The target is human TATA-binding protein-associated factor 172 (BTAF1).

Target sequence: AFLNKYKLHGILCDDMGLGKTLQSICILAGDHCHRAQEYARSKLAECMPLPSLVVCPPTLTGHWVDEVGKFCSREYLNPLHYTGPPTERIRLQHQVKRHNLIVASYDVVRNDIDFFRNIKFNYCILDEGHVIKNGKTKLSKAVKQLTANYRIILSGTPIQNNVLELWSLFDFLMPG

Starting nanobody, numbered sequentially along the chain: EVQLVESGGGLVKPGGSLRLSCAASGFTFSDYAAAWFRQAPGKEREFVSAIWHGGDTTYADSVKGRFTISRDNAKNSLYLQMNSLRAEDTAVYYCATGYYLYPWQEGVEAFDYWGQGTLVTVSS

Folding the sequences together gives this model.
Amino acid sequence: AFLNKYKLHGILCDDMGLGKTLQSICILAGDHCHRAQEYARSKLAECMPLPSLVVCPPTLTGHWVDEVGKFCSREYLNPLHYTGPPTERIRLQHQVKRHNLIVASYDVVRNDIDFFRNIKFNYCILDEGHVIKNGKTKLSKAVKQLTANYRIILSGTPIQNNVLELWSLFDFLMPG
Amino acid sequence: EVQLVESGGGLVKPGGSLRLSCAASGFTFSDYAAAWFRQAPGKEREFVSAIWHGGDTTYADSVKGRFTISRDNAKNSLYLQMNSLRAEDTAVYYCATGYYLYPWQEGVEAFDYWGQGTLVTVSS
Repeated sequence: AFLNKYKLHGILCDDMGLGKTLQSICILAGDHCHRAQEYARSKLAECMPLPSLVVCPPTLTGHWVDEVGKFCSREYLNPLHYTGPPTERIRLQHQVKRHNLIVASYDVVRNDIDFFRNIKFNYCILDEGHVIKNGKTKLSKAVKQLTANYRIILSGTPIQNNVLELWSLFDFLMPG
Repeated sequence: EVQLVESGGGLVKPGGSLRLSCAASGFTFSDYAAAWFRQAPGKEREFVSAIWHGGDTTYADSVKGRFTISRDNAKNSLYLQMNSLRAEDTAVYYCATGYYLYPWQEGVEAFDYWGQGTLVTVSS
């Protein structure tokens, strides 16, 4: 709630591995509800409920979709499991507007970055976000092209091994 | 207050060129995708060209290769360079911006803010 109010960005760490996903789902659902209410009242374009993006390891994309379905009604969060070979992903691109949450793996986002960079997201969440600690990788460069109002990194491991790793994470969190 | 003001329209002979401008104010222009639409007399407003959130551009088939869209976010401006103009390009041209757009969403209903239009007439 606080990060949402001021367009703040942050890193969520949970050493026990419990609650990060649920905390993120609560943030996404709560903000969607708030923006939908504000848009209904004001009709201002800037208040429209924008889609959000979760980027995670490929083994976790299904988990994210399942957890959203477990804890939220589809009226609040309607996830799209963005996965599969290129032909299936092109088909899924045509369905994106029917969903307010996209869940995709890092490699899929990198491969399809021309599609994702042209969407303005509300939240962009990087699960296991330590993968961008080296700012010079193709993966890090692709992820930094994403456009979002709010950016969150979820990590269960310490991130501060050296100044370049910290700079890469902050560069993502505070673009421009 | 939100404003989009088009300029640069006028009368031009077939084969000629015009450059349209759209000045934006009252909102953070750089956060929006921007597009040109046109409406000929008795016809529906139709998509001409857009610059999407990531900077990629698209064009209607009827103008591809002849028109070039560009923007200058520092000047809060959108441009359309129109070359090799034809009589069927005669229309009122509208500047439009969209905050919540998926790539290639070219319908009028997807755009939030609109200008009043500038007339382009291509005639001998």

All structures and effects described here come from computational prediction, and no binding has been measured.

The first step applies D56Y+P103W, in CDR2 and CDR3 of the binder. The starting design has no reliable placement on the target, so neither original residue has assignable contacts. The variant ranks just as low. Two added aromatic side chains leave the placement unresolved, and the starting design remains the template, the best design so far on which each step builds.

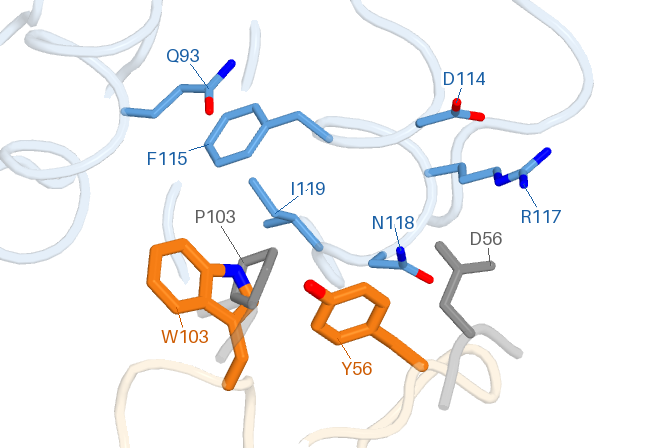
D56Y+P103W near target Asp114, Phe115, Arg117 and Asn118, with old side chains in gray, new ones in orange and target residues in blue. The close-ups each come from a single predicted structure, whose polar contacts are dashed; the description keeps to bonds found in a majority of the models.

Step 2 makes the CDR2 replacement G54D, again at a residue with no defined partner. The design comes out level with the poorly ranked template. Adding an acidic side chain yields no dependable binding mode, and Gly54 stays.

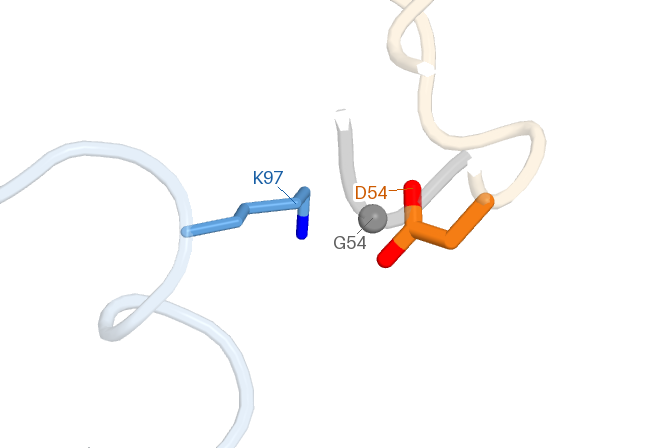
G54D beside target Lys97, with the old binder superimposed on the new pose.

In step 3, Y32W+Y99S enlarges one tyrosine in CDR1 and shrinks another in CDR3, neither with established contacts. The pair is predicted to be advantageous and becomes the template. The binder now has a defined position, with its Trp32 against target Ala45 and its Ser99 against target Met48. A smaller residue at 99 may let the loops approach the target, but the two effects cannot be separated.

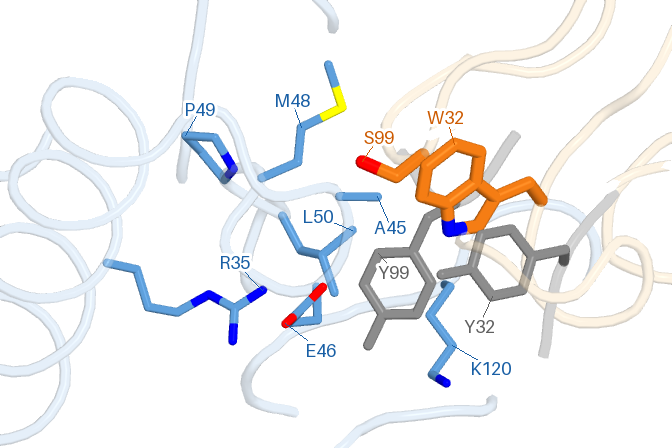
Y32W+Y99S with target Ala45, Glu46, Met48, Pro49 and Leu50.

Step 4 tests H53Y in CDR2, where the histidine lies against target Asn118, Ile119 and Lys120 and hydrogen-bonds to target Thr147. The variant ranks lower and is dropped. It can no longer be placed reliably, which suggests that this template does not readily accommodate the larger ring.

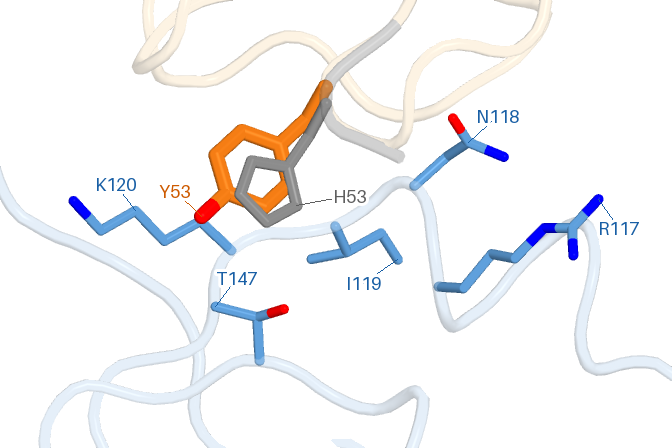
H53Y with target Asn118, Ile119, Lys120 and Thr147.

Step 5 introduces T58Y at a CDR2 threonine that has no consistent contact with the target. This replacement is predicted to be very damaging, and Thr58 is kept. The defined binding mode disappears. Direct contacts offer no explanation, although a bulky ring here could disturb the neighboring loop.

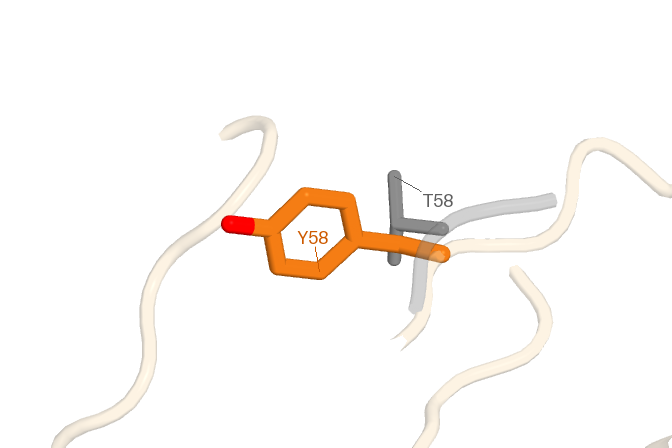
T58Y, with no target residue near enough to be drawn.

Step 6, E109D, shortens a CDR3 glutamate that only grazes target Lys97. The change is predicted to be harmless but brings no gain, so the template stands. Asp109 forms a backbone hydrogen bond with that lysine. Other contacts shift in both directions: binder Ser99 gains a hydrogen bond to target Tyr39, for example, while binder Tyr102 leaves target Ile119. The gains and losses plausibly cancel.

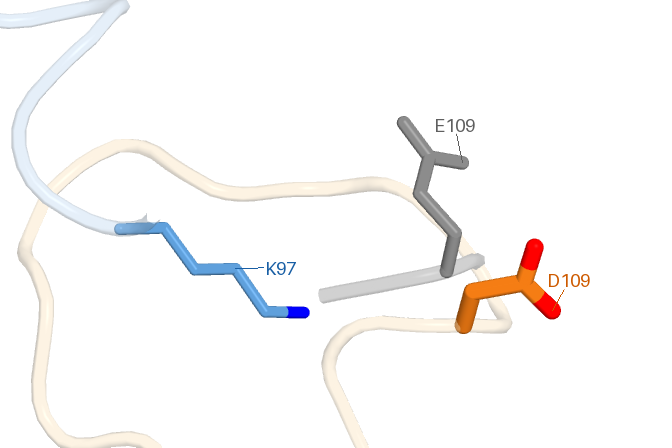
E109D next to target Lys97.

Step 7 combines W32Y+V108L. Binder Trp32 rests on target Ala45, while Val108 in CDR3 has no regular partner. The design comes out far ahead in the prediction and is adopted as the template. The restored Tyr32 packs against target Met48 and Leu50 and hydrogen-bonds to the Met48 backbone, whereas Leu108 stays off the interface. Binder Asp31 also meets target Lys120, and binder His53 forms a main-chain hydrogen bond with target Asn118. Tyrosine probably suits this site by offering both a ring for nonpolar side chains and a hydroxyl for exposed backbone, though this step does not isolate it.

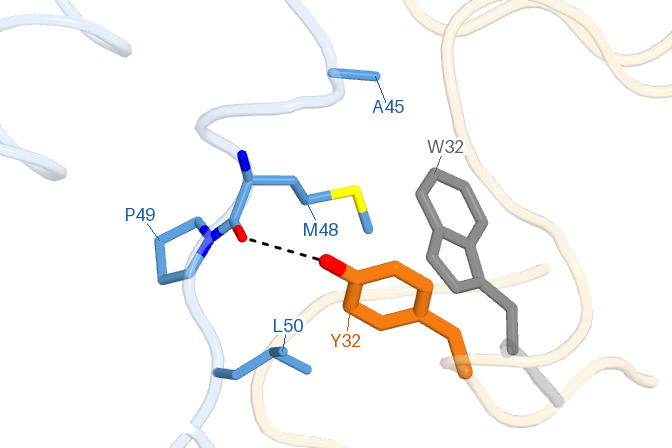
W32Y with target Ala45, Met48, Pro49 and Leu50.

Step 8 applies H53Y+L101I. Binder His53 contacts target Asn118, Ile119, Lys120 and Thr147, and Leu101 in CDR3 makes no lasting contact. The pair is predicted to be tolerated, ranking about level, and is not carried forward. Tyr53 keeps the main-chain bond and the packing but rests on target Thr147 without hydrogen-bonding to it, and Ile101 remains unengaged. New contacts with target Tyr39, Glu46 and Pro49 may offset the lost bond between binder Gly55 and target Asn118. The contrast with step 4 suggests that the effect of Tyr53 depends on the surrounding sequence.

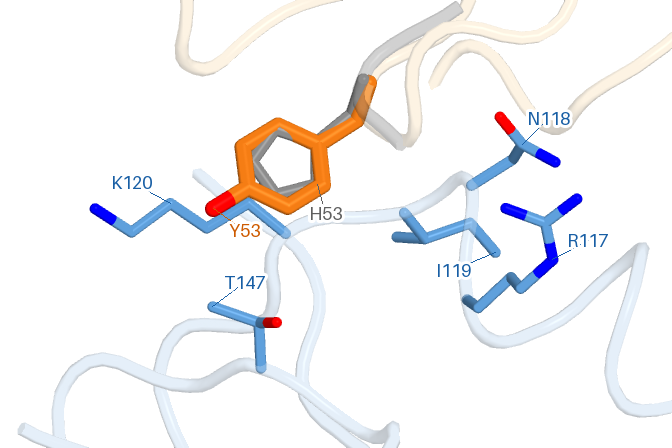
H53Y with target residues Arg117 to Lys120 and Thr147.

Step 9 makes G54S+L101I+L108V. Of the three original residues, only Gly54 engages the target, through a backbone hydrogen bond to Asn118. The variant ranks far lower and is discarded. Ser54 adds hydrogen bonds and packing with target Arg117 and Asn118, but binder His53 and Gly55 both lose their backbone bonds to that asparagine. Glycine may permit a turn that serine distorts, although the other two replacements could contribute.

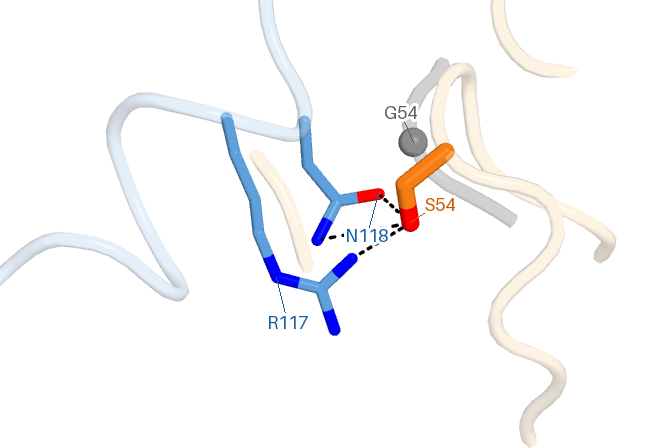
G54S with target Arg117 and Asn118.

In step 10, A34M+L101I+L108V alters one CDR1 and two CDR3 residues, none in steady contact with the target. The design comes out about even in the prediction, leaving the template unchanged. Binder Ile101 brushes target Lys97, binder Phe27 loses target Ala45, and Met34 and Val108 find no partner. Since both CDR3 replacements are shared with step 9, G54S is the likely cause of that decline. The tolerance of Val108 likewise points to Tyr32 as the main contributor in step 7.

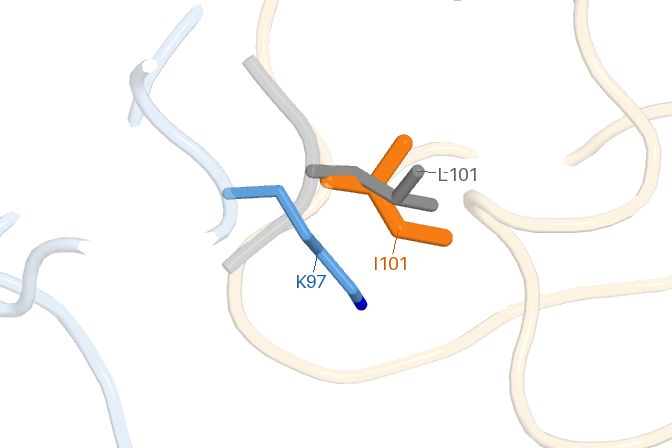
L101I beside target Lys97.

Step 11 brings together A34M+H53Y+L101I. Among these positions, only His53 touches the target, at Asn118 to Lys120 and at Thr147. The combination is predicted to be helpful and becomes the template. Tyr53 packs against all four residues and keeps the hydrogen bonds to target Asn118 and Thr147. Binder Tyr32 gains a bond to the backbone of target Pro49, while binder Phe27 again leaves target Ala45. Neither Met34 nor Ile101 holds a target contact. Met34 is the only difference from step 8 and may support the loops from within the domain. It brings no evident gain in step 10, so its benefit appears to depend on context, perhaps on Tyr53.

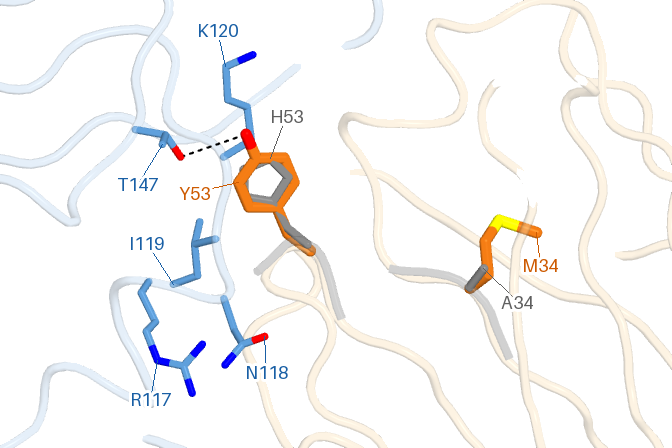
A34M+H53Y with target Asn118, Ile119, Lys120 and Thr147.

Step 12 tests P103W+Q105N in CDR3. Pro103 sits against target Phe115, Asn118 and Ile119, and Gln105 lightly contacts target Gln93, Val96 and Lys97. The pair is predicted to be strongly harmful and is not retained. No reliable placement survives. Tryptophan probably crowds a site fitted by the compact proline and removes its restraint on the loop, but a contribution from Q105N cannot be excluded.

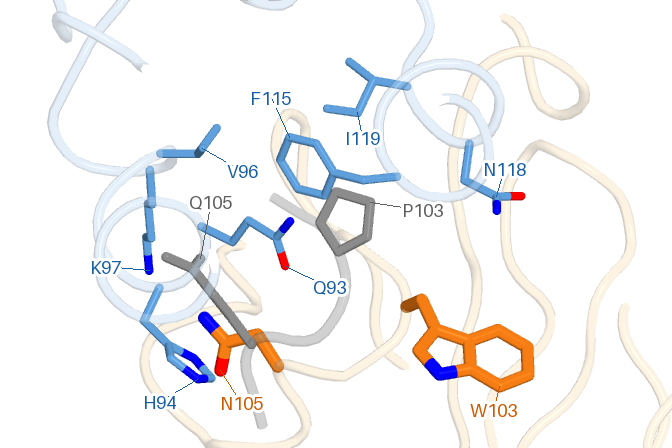
P103W+Q105N with target Gln93, Val96, Lys97, Phe115, Asn118 and Ile119.

Step 13, Y53L, replaces the binder ring that spans target Asn118 to Lys120 and hydrogen-bonds to target Thr147. It comes out behind in the prediction, so Tyr53 stays. Leucine preserves the packing partners and the main-chain bond, but its side chain cannot bond to the threonine. Despite new contacts with target Arg117 and Lys97, binder Gly55 and Asp56 lose their backbone bonds to target Asn118, and binder Tyr32 loses its bond to target Pro49. A flat ring with a polar group may position the loop better here. The missing Thr147 bond is unlikely to be the whole reason, since step 8 tolerates its absence.

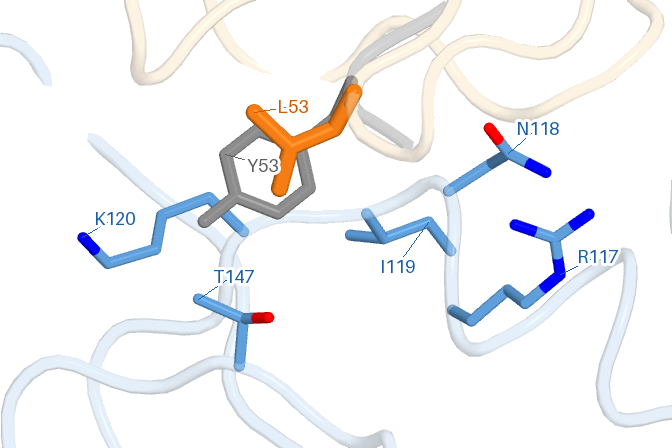
Y53L with target Arg117, Asn118, Ile119, Lys120 and Thr147.

Step 14 applies L108T+E109D+A110S in CDR3. Leu108 has no consistent partner, while Glu109 and Ala110 make marginal contact with target Lys97. The design ranks far lower and is set aside. Ser110 gains a backbone hydrogen bond to that lysine, Asp109 still only grazes it, and Thr108 remains unengaged. The binder's N-terminus and CDR1 gain contacts with target Lys43 and Ala45, but its Val2 leaves target Met48, and its Gly55 and Asp56 lose their backbone bonds to target Asn118. This suggests a shift of the binder at the expense of CDR2, which cannot be assigned to any one replacement.

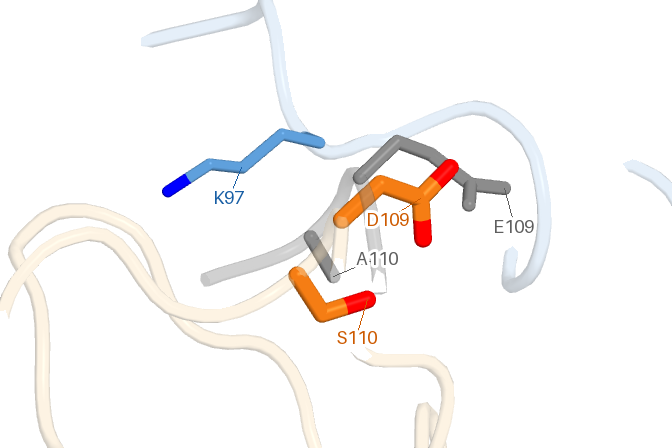
E109D+A110S beside target Lys97.

The best design is the template from step 11. It carries A34M+H53Y+Y99S+L101I+V108L, ranks far higher than the start and has a confidently predicted interface.

Final sequence: EVQLVESGGGLVKPGGSLRLSCAASGFTFSDYAMAWFRQAPGKEREFVSAIWYGGDTTYADSVKGRFTISRDNAKNSLYLQMNSLRAEDTAVYYCATGSYIYPWQEGLEAFDYWGQGTLVTVSS

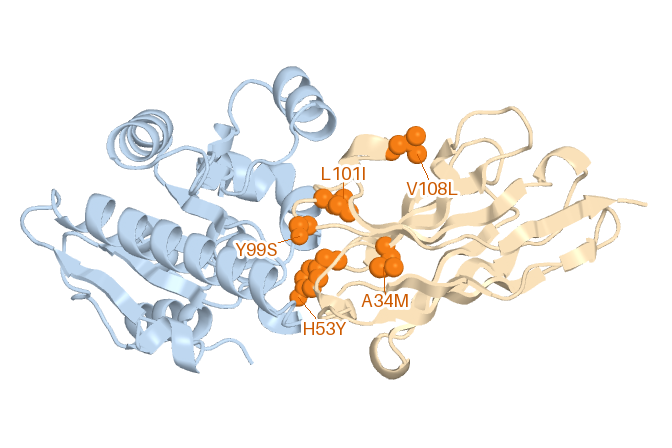
The final complex, with the target in pale blue, the binder in pale orange and side chains that differ from the start as orange spheres.

The predictions favor a binder that engages two patches of BTAF1. At target Met48 to Pro51, they favor tyrosine at binder position 32 together with a small, polar serine at 99, both hydrogen-bonding to the target backbone, while binder Phe27, Tyr100 and Tyr113 supply aromatic packing. At target Asp114 to Lys120, they favor a polar aromatic residue at binder position 53, best as tyrosine accompanied by Met34, and glycine at 54, in a turn whose backbone bonds repeatedly to target Asn118. Binder Tyr102 and the compact Pro103 cover target Phe115 and Ile119, and binder Asp31 and Asp56 form salt bridges with target Lys120 and Arg117, respectively.

The predictions disfavor serine at 54, leucine at 53, tyrosine at 58 and the combinations P103W+Q105N and L108T+E109D+A110S. Added contacts with target Lys97 accompany no improvement, and designs that give up several CDR2 backbone bonds to target Asn118 rank lower even when they gain contacts elsewhere.